Editing a minibinder against an Aha1-like domain from Trichococcus

The target is the Activator of Hsp90 ATPase homologue 1/2-like C-terminal domain-containing protein from Trichococcus.

Target sequence: MYATIKKQNGPTIAEFNRTVPYPIESVWRMLTVNEQLQKWFPQLEIEQLRPEGKIRFDFGNGSYEEMTILKVSEPSSFTFTWDTNIMRFELSGTADGQADLKLSEDIVEVTPHTPRDIAGWHACLENIIAILDGYPVRPGPAENWDELYQYYENEFEILAEE

Starting binder: MLTPEKKNAFRRMMIKVAKLGYYPPNYNEAIAEVASIIEESDSLEEVEEKIDELDDDVKEAAFWIWDELREDVN

This is the structural model for those sequences.
């Protein structure tokens, strides 16, 4: 399921929605426990899971980039910076013991890299679900990458015309 | 010329490219190699030369990453 992309008063927002047949706590651990997080995003490490805590992106060569955690409400909300943008994970439990997962990005400025960034988050969500389903981690969305990228590139072109 | 400002811009863009998880093989190793090569090089031509010297099993992924990063700089 593709993200919806809307312009508001302020940033452009991309929003993904998924319902998964897993408890909210299992999804929360996938997002916030480093051993689990690194299965779908190997370069990331949460140093402190709290407001003003840090997430590091490890390039693998002794250098890193740093993101700041803005909000944590365990087990339902996790917000952090992403370059100039803001990422927000939001979880809620359903009556059937499933989880609703929302991933949003507040996009300050749409650039040529924006469709790649959004397609990448789409692929990350597919990987998270695959891992929860018990499949081995495969790097990337290789089979459908061109389709994801082309879809979001077209969506941002349409938005720019409005 | 590969100024410190451009090197920093490439590093920020690598965060966005890294989650693509694209194959060919050794994508994560390629990220580390490209990051080091960018830091060590003085020109775009030098980056490409150093990527071309990488082992074949990393080189394809490294060029793919570099092509993605370059799209905004040109």
């Amino acid at each position: 399921m593709y993200a919806t992309i809307k312009k508001q008063n302020g940033p452009t927002i991309a929003e993904f929605n998924r319902t998964v047949p897993y408890p909210i706590e299992s999804v929360w651990r996938m997002l916030t426990v480093n051993e689990q997080l690194q299965k779908w995003f190997p370069q990331l490490e949460i140093e402190q899971l709290r407001p003003e805590g840090k997430i590091r992106f490890d390039f693998g060569n002794g250098s890193y980039e740093e993101m700041t955690i803005l909000k944590v409400s365990e087990p339902s909300s996790f917000t952090f910076t992403w370059d100039t943008n803001i990422m927000r994970f939001e979880l809620s439990g359903t009556a059937d013991g499933q989880a609703d997962l929302k991933l949003s990005e507040d996009i300050v400025e749409v650039t040529p890299h924006t469709p790649r960034d959004i397609a990448g988050w789409h692929a990350c969500l597919e990987n998270i679900i695959a891992i929860l389903d018990g499949y081995p981690v495969r790097p990337g969305p290789a089979e459908n990458w061109d389709e994801l990228y082309q879809y979001y590139e077209n969506e941002f072109e349409i938005l720019a015309e409005e | 010329m590969l100024t410190p400002e451009k090197k920093n811009a490439f590093r920020r863009m690598m965060i966005k490219v890294a989650k693509l998880g694209y194959y060919p093989p050794n994508y994560n190793e390629a990220i580390a190699e490209v990051a080091s090569i960018i830091e060590e090089s003085d020109s775009l031509e030098e980056v490409e030369e150093k990527i071309d010297e990488l082992d074949d099993d990393v080189k394809e992924a490294a060029f793919w990453i570099w092509d993605e990063l370059r799209e905004d700089v040109n």

All structures and binding changes described here come from a computational model judging predicted interfaces, and none is measured.

Step 1. The first edit, isoleucine 15 to tryptophan, is predicted to bind far worse than the starting design, which remains the baseline. Ile15, in the binder's first helix, rests against the target's Phe57, Glu65 and Trp82. With tryptophan there, the model finds no reliable way to place the binder, so there are no new contacts to compare. The large indole ring probably cannot fit the space that isoleucine occupies.

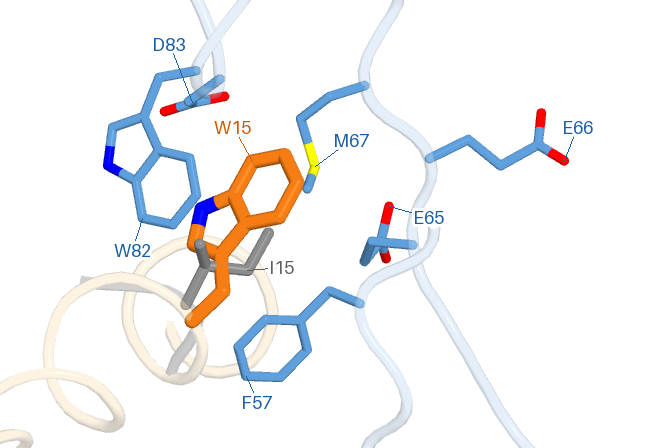
Isoleucine 15 to tryptophan near the target's Phe57, Glu65 and Trp82, with the old side chain in gray, the new one in orange and target residues in blue. The close-ups each come from a single predicted structure, whose polar contacts are dashed; only those that persist from model to model count as bonds in the text.

Step 2. Changing leucine 20 to glutamine makes no appreciable difference to the ranking, and the baseline keeps leucine. At the end of the first helix, Leu20 lies against the target's Arg116 and Trp145, while glutamine touches only Trp145. Since a polar side chain does about as well, this position seems not to depend on being strongly hydrophobic.

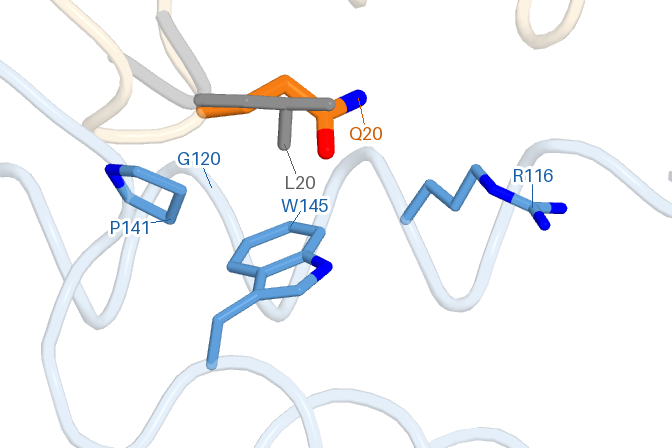
Leucine 20 to glutamine, beside the target's Arg116 and Trp145.

Step 3. Glutamate 71 to aspartate ranks level with the baseline and is not kept. Glu71, in the fourth helix, has no lasting contact with the target, whereas the shorter aspartate forms a salt bridge with the target's Arg116. The binder's Glu68 already pairs with that arginine, which may be why another acidic partner adds little.

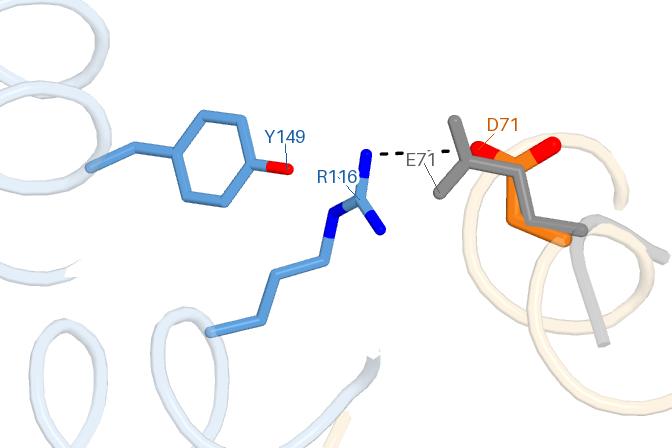
Glutamate 71 to aspartate, with the target's Arg116 and Tyr149.

Step 4. With leucine 20 to methionine, predicted binding is essentially unchanged, so leucine stays. Like glutamine, methionine keeps the contact with the target's Trp145 and gives up the one with Arg116. Elsewhere, the binder's Asp72 gains a salt bridge to that arginine, and its Lys19 loses a hydrogen bond to the backbone of the target's Asp117. All three side chains tried at position 20 reach Trp145, and that may be enough.

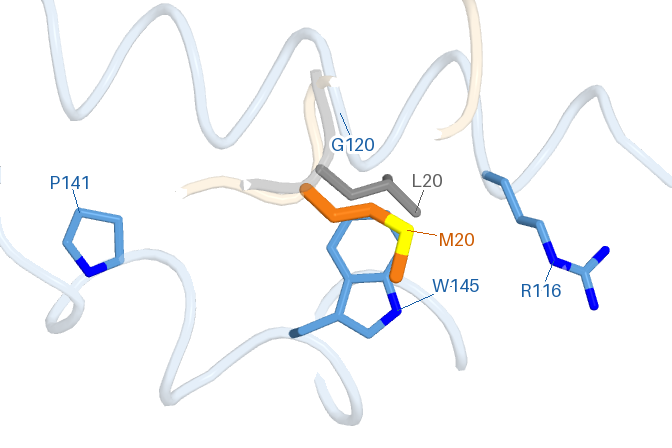
Leucine 20 to methionine, next to the target's Arg116 and Trp145.

Step 5. Arginine 11 to tyrosine brings neither a predicted gain nor a loss, and the baseline stands. Arg11, in the first helix, looks well connected: it touches the target's Phe59, hydrogen bonds to Ser63 and the backbone of Tyr64, and forms a salt bridge with Glu65. Tyrosine simply leans against Phe59 and Glu65. Losing the polar network without penalty suggests that it is worth less than it appears, perhaps because water competes for the same groups.

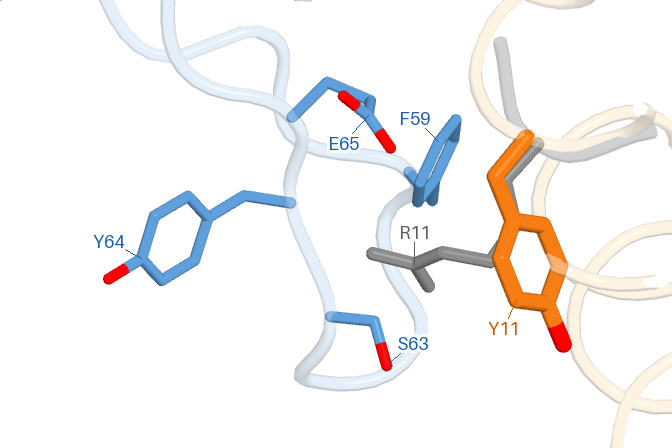
Arginine 11 to tyrosine, among the target's Phe59, Ser63, Tyr64 and Glu65.

Step 6. Arginine 11 to leucine is predicted to bind better and becomes the baseline. Of arginine's contacts, leucine retains only the one with the target's Phe59, but other binder residues move in. Met14 now reaches the target's Phe57, Ile31 meets Phe59, and Ala32 makes a backbone-to-backbone hydrogen bond with Phe59. A compact hydrophobic side chain may let both helices settle around these rings in a way that the larger arginine and tyrosine do not.

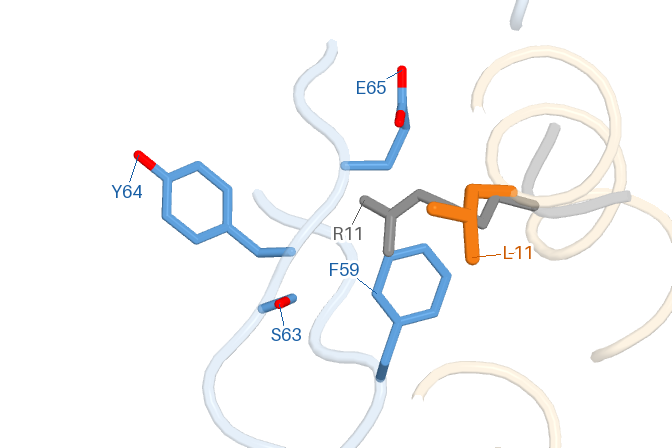
Arginine 11 to leucine, shown with the target's Phe59, Ser63 and Glu65.

Step 7. The edit alanine 32 to proline ranks about the same and is set aside. Ala32, in the second helix, touches the target's loop residues Gly60 and Asn61 and has the backbone hydrogen bond to Phe59. Proline, which lacks a backbone NH, retains only the Gly60 contact. That hydrogen bond therefore seems dispensable, and is unlikely to explain step 6 by itself.

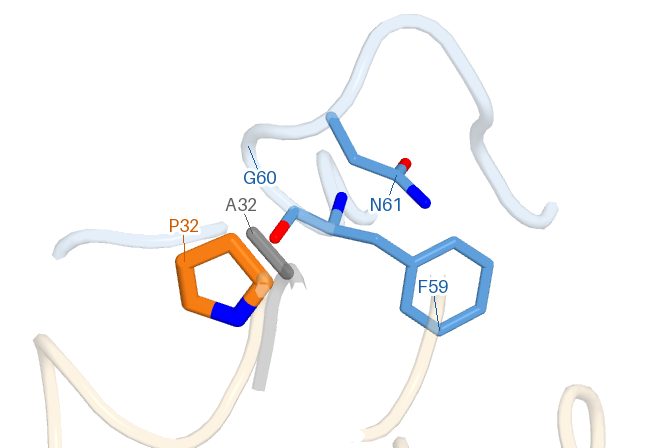
Alanine 32 to proline, alongside the target's Phe59, Gly60 and Asn61.

Step 8. Methionine 13 to phenylalanine gives a predicted loss, so methionine remains. Both side chains extend from the first helix to the target's His113, but with phenylalanine the neighbouring binder residue Met14 no longer touches the target's Phe57. The rigid ring may nudge the helix out of place where flexible methionine can adapt, though the contacts offer only this small clue.

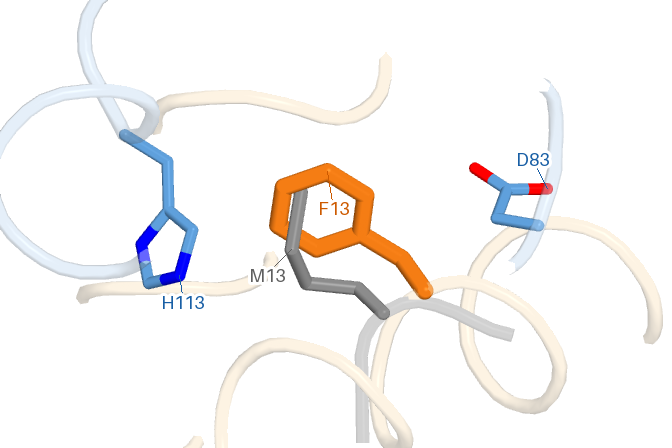
Methionine 13 to phenylalanine, near the target's Asp83 and His113.

Step 9. Turning tyrosine 23 to glycine leaves the ranking much as it is, and the edit is dropped. In the loop after the first helix, Tyr23 only grazes the target's Pro141, and glycine makes similarly faint contact with Gly140 and Pro141. An entire aromatic ring can go at no evident cost, which suggests it contributes little to this baseline's interface.

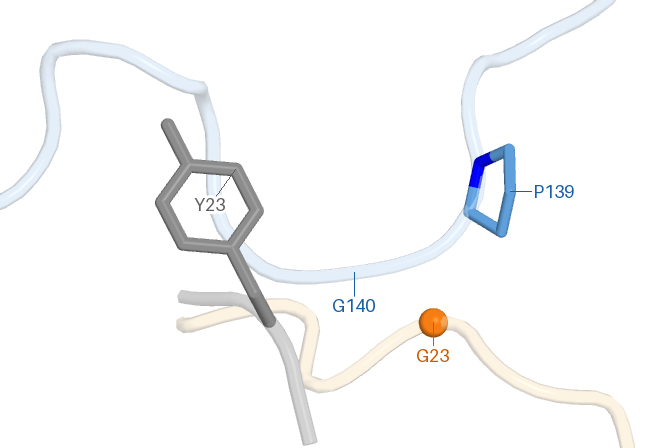
Tyrosine 23 to glycine by the target's Pro139 and Gly140, with the old binder overlaid on the new pose.

Step 10. Isoleucine 15 to proline is predicted to bind about as well as the baseline and is not adopted. Ile15 now touches the target's Asp83 as well as Phe57, Glu65 and Trp82, and proline keeps all but Asp83. Proline often disrupts helices, yet it is tolerated here, unlike tryptophan. Size thus looks like the tighter constraint at this position.

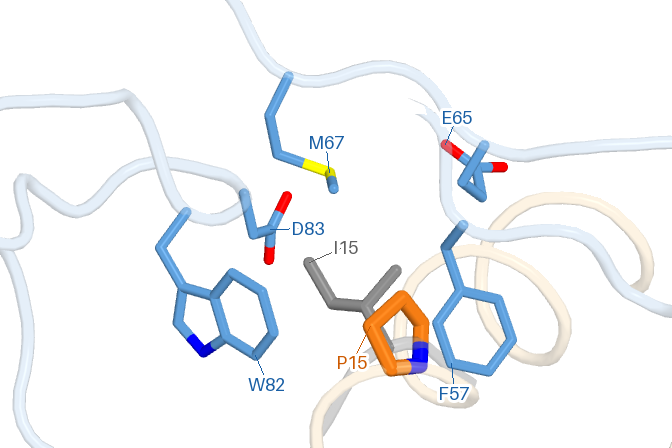
Isoleucine 15 to proline, facing the target's Phe57, Glu65, Trp82 and Asp83.

Step 11. The binder ranks worse with glutamate 39 to aspartate, and the baseline keeps glutamate. From the second helix, Glu39 hydrogen bonds to the target's Asn61 and Ser63, while aspartate holds no consistent contact. The charge is the same, so the likely problem is reach: a side chain one carbon shorter leaves the carboxylate too far from its partners.

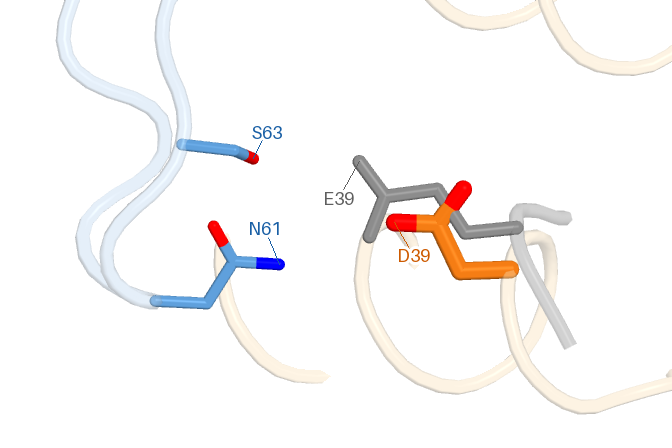
Glutamate 39 to aspartate, opposite the target's Asn61 and Ser63.

Step 12. Lysine 19 to glutamine is a predicted gain and joins the baseline. Lys19 reaches from the first helix into a largely hydrophobic pocket formed by the target's Phe41, Trp82, Gly120, Trp121 and Cys124, with a salt bridge to Asp117 and a hydrogen bond to that residue's backbone. Glutamine keeps Phe41, Trp121 and the backbone bond, and adds a hydrogen bond to Trp82. The binder's Lys16 takes over the salt bridge. A neutral amide probably suits the pocket because it can hydrogen bond without the cost of burying a charge.

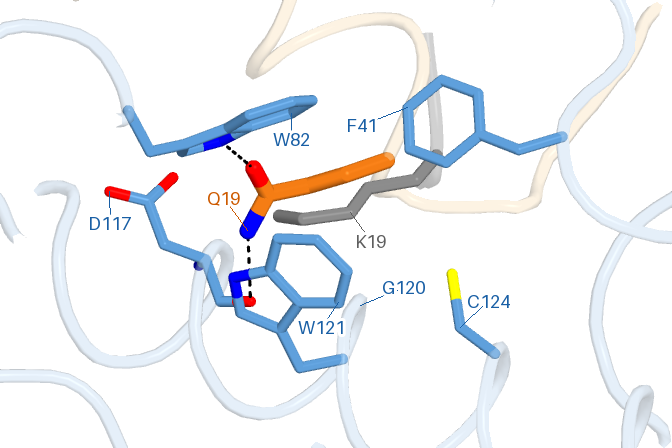
Lysine 19 to glutamine, surrounded by the target's Phe41, Trp82, Asp117 and Trp121.

Step 13. Alanine 35 to leucine ranks far worse and is discarded. Ala35, in the second helix, sets its methyl group against the target's Phe59. The leucine variant yields no trustworthy model of the complex, so its contacts are unknown. Most likely the helix sits so close to the ring that a larger side chain, even a hydrophobic one, forces the surfaces apart.

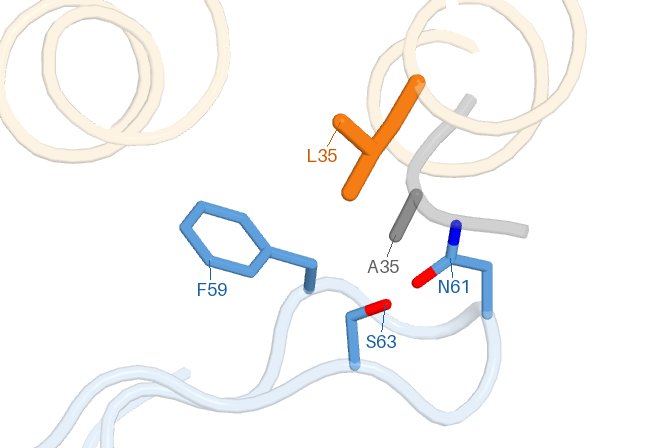
Alanine 35 to leucine, near the target's Phe59, Asn61 and Ser63.

Step 14. A large predicted loss follows from alanine 18 to valine, so alanine stays. Ala18, in the first helix, nestles against the target's Phe41 and Phe57. Valine still touches Phe57 but trades Phe41 for Gln43, and the contacts of the binder's Lys16 and Gln19 shift too. The branched side chain appears to crowd a tight spot, and valine's weaker preference for helices may add to the cost.

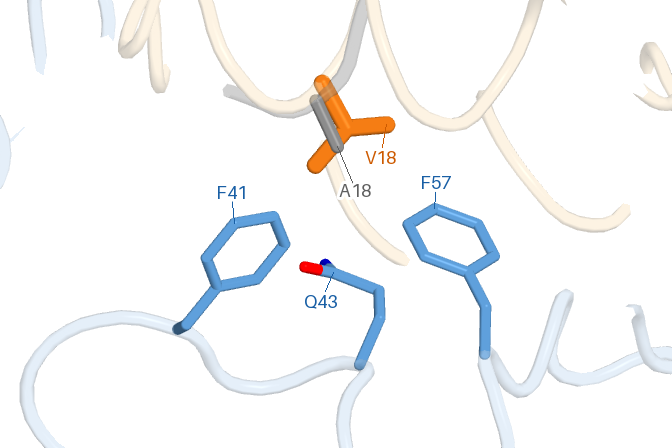
Alanine 18 to valine, with the target's Phe41, Gln43 and Phe57.

Step 15. Isoleucine 15 to proline, tried again, is predicted to bind better and enters the baseline. As in step 10, proline touches the target's Phe57, Glu65 and Trp82 and lets go of Asp83. This time the binder's Lys16 also reaches the target's Trp82, and its Ile31 reaches Phe57. The only sequence difference from that earlier attempt is Gln19, so the small ring may allow a closer fit once glutamine occupies the nearby pocket. An edit's value can depend on its neighbours.

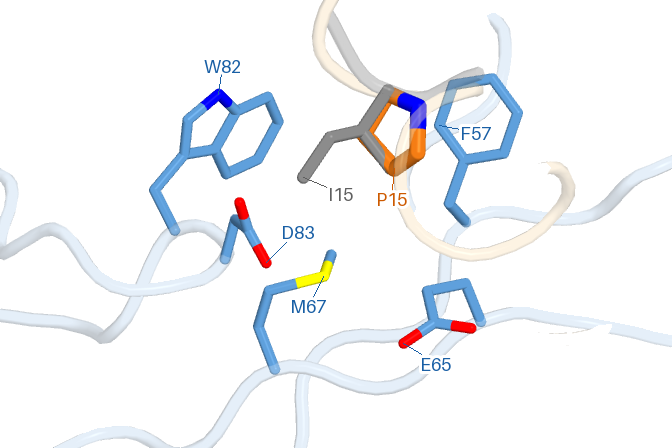
Isoleucine 15 to proline, set against the target's Phe57, Glu65 and Trp82.

Step 16. Aspartate 72 to arginine ranks better and is carried forward. Asp72, in the fourth helix, touches only the target's His113. Arginine preserves that contact and adds a salt bridge to the target's Asp117, although it also brings its positive charge close to Arg116. The new pairing seems to outweigh the repulsion, perhaps helped by the acidic binder residues Glu68 and Glu71 nearby.

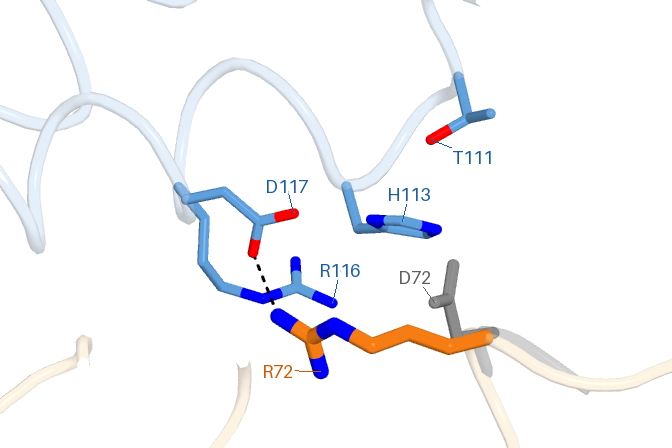
Aspartate 72 to arginine, beside the target's His113, Arg116 and Asp117.

Step 17. For tyrosine 22 to glutamine the prediction hardly moves, and tyrosine is retained. In the loop after the first helix, Tyr22 lies on the target's Gly140 and Pro141. Glutamine instead makes a backbone-to-backbone hydrogen bond with Gly140 and touches Pro42, a target residue that the binder's Tyr23 now leaves. The loop seems to exchange one set of contacts for another of similar value.

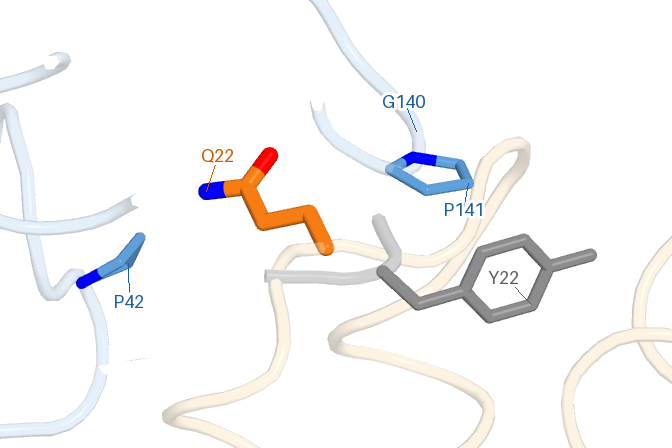
Serving as neighbours to the tyrosine 22 to glutamine edit are the target's Pro42, Gly140 and Pro141.

Step 18. Serine 36 to threonine ranks on a par with the baseline, which is left as it is. Both residues offer a hydroxyl from the second helix, and both hydrogen bond to the target's Asn61. Threonine's extra methyl group finds no new partner, consistent with the unchanged prediction.

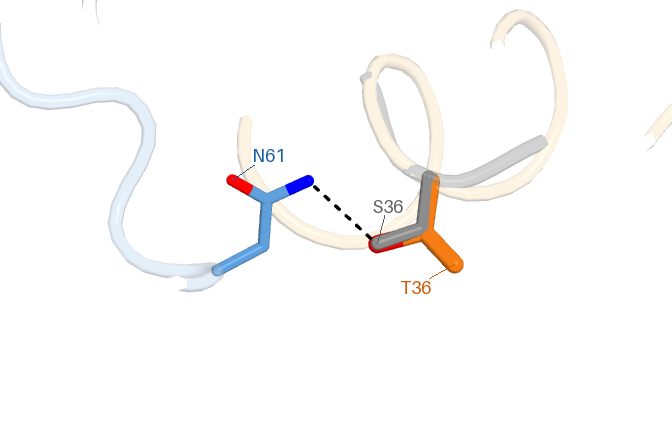
Serine 36 to threonine, next to the target's Asn61.

Step 19. Tyrosine 22 to tryptophan has no clear effect on predicted binding and is not taken up. The larger ring rests on the same target residues as tyrosine, Gly140 and Pro141. With glutamine also tolerated, this loop position appears to have room to spare and little preference among the side chains tried.

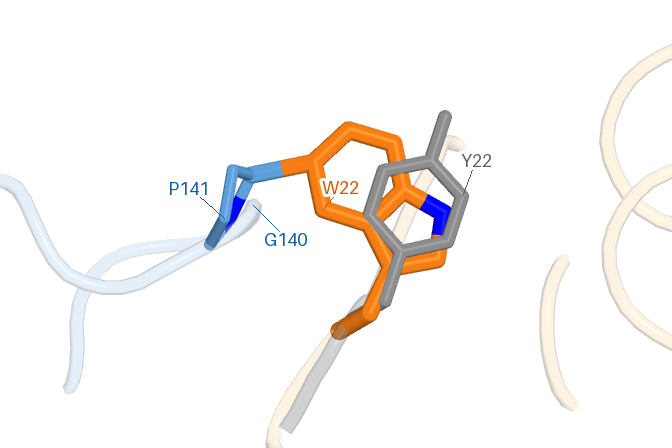
Tyrosine 22 to tryptophan, by the target's Gly140 and Pro141.

The best design is the baseline reached in step 16. It carries arginine 11 to leucine, isoleucine 15 to proline, lysine 19 to glutamine and aspartate 72 to arginine. It is predicted to bind far better than the starting design, and the model is confident in its interface.

Final binder: MLTPEKKNAFLRMMPKVAQLGYYPPNYNEAIAEVASIIEESDSLEEVEEKIDELDDDVKEAAFWIWDELRERVN

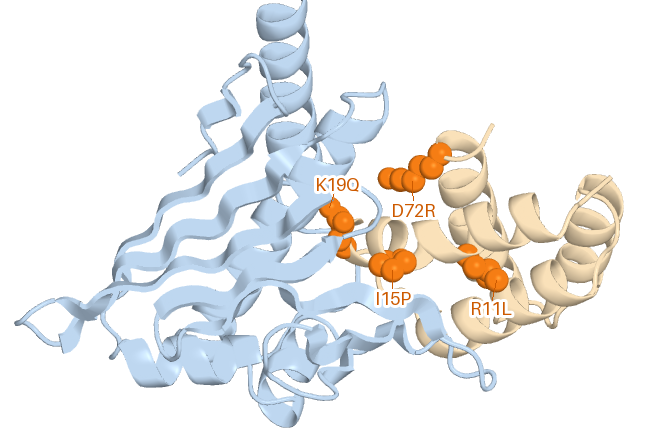
The whole final complex, with the target in pale blue, the binder in pale orange and the side chains that differ from the start as orange spheres.

The predictions favor a close fit of the binder's first two helices against the target's aromatic residues Phe41, Phe57, Phe59 and Trp82. On the binder, that means leucine at 11, supported by Met14 and Ile31, and alanine at both 18 and 35. Position 15 needs a compact side chain, with proline preferred once Gln19 is present. At 19, neutral glutamine that hydrogen bonds to the target's Trp82 and Asp117 backbone is favored over lysine.

Around this core, the predictions favor polar side chains long enough to reach their partners: glutamate at binder position 39 for the target's Asn61 and Ser63, and arginine at 72 for its Asp117. Binder positions 20, 22, 23, 32, 36 and 71 accept the substitutions tried without benefit. The changes to avoid are added bulk at 15, 18 or 35, which brings the largest predicted losses, phenylalanine at 13, and a shorter acid at 39.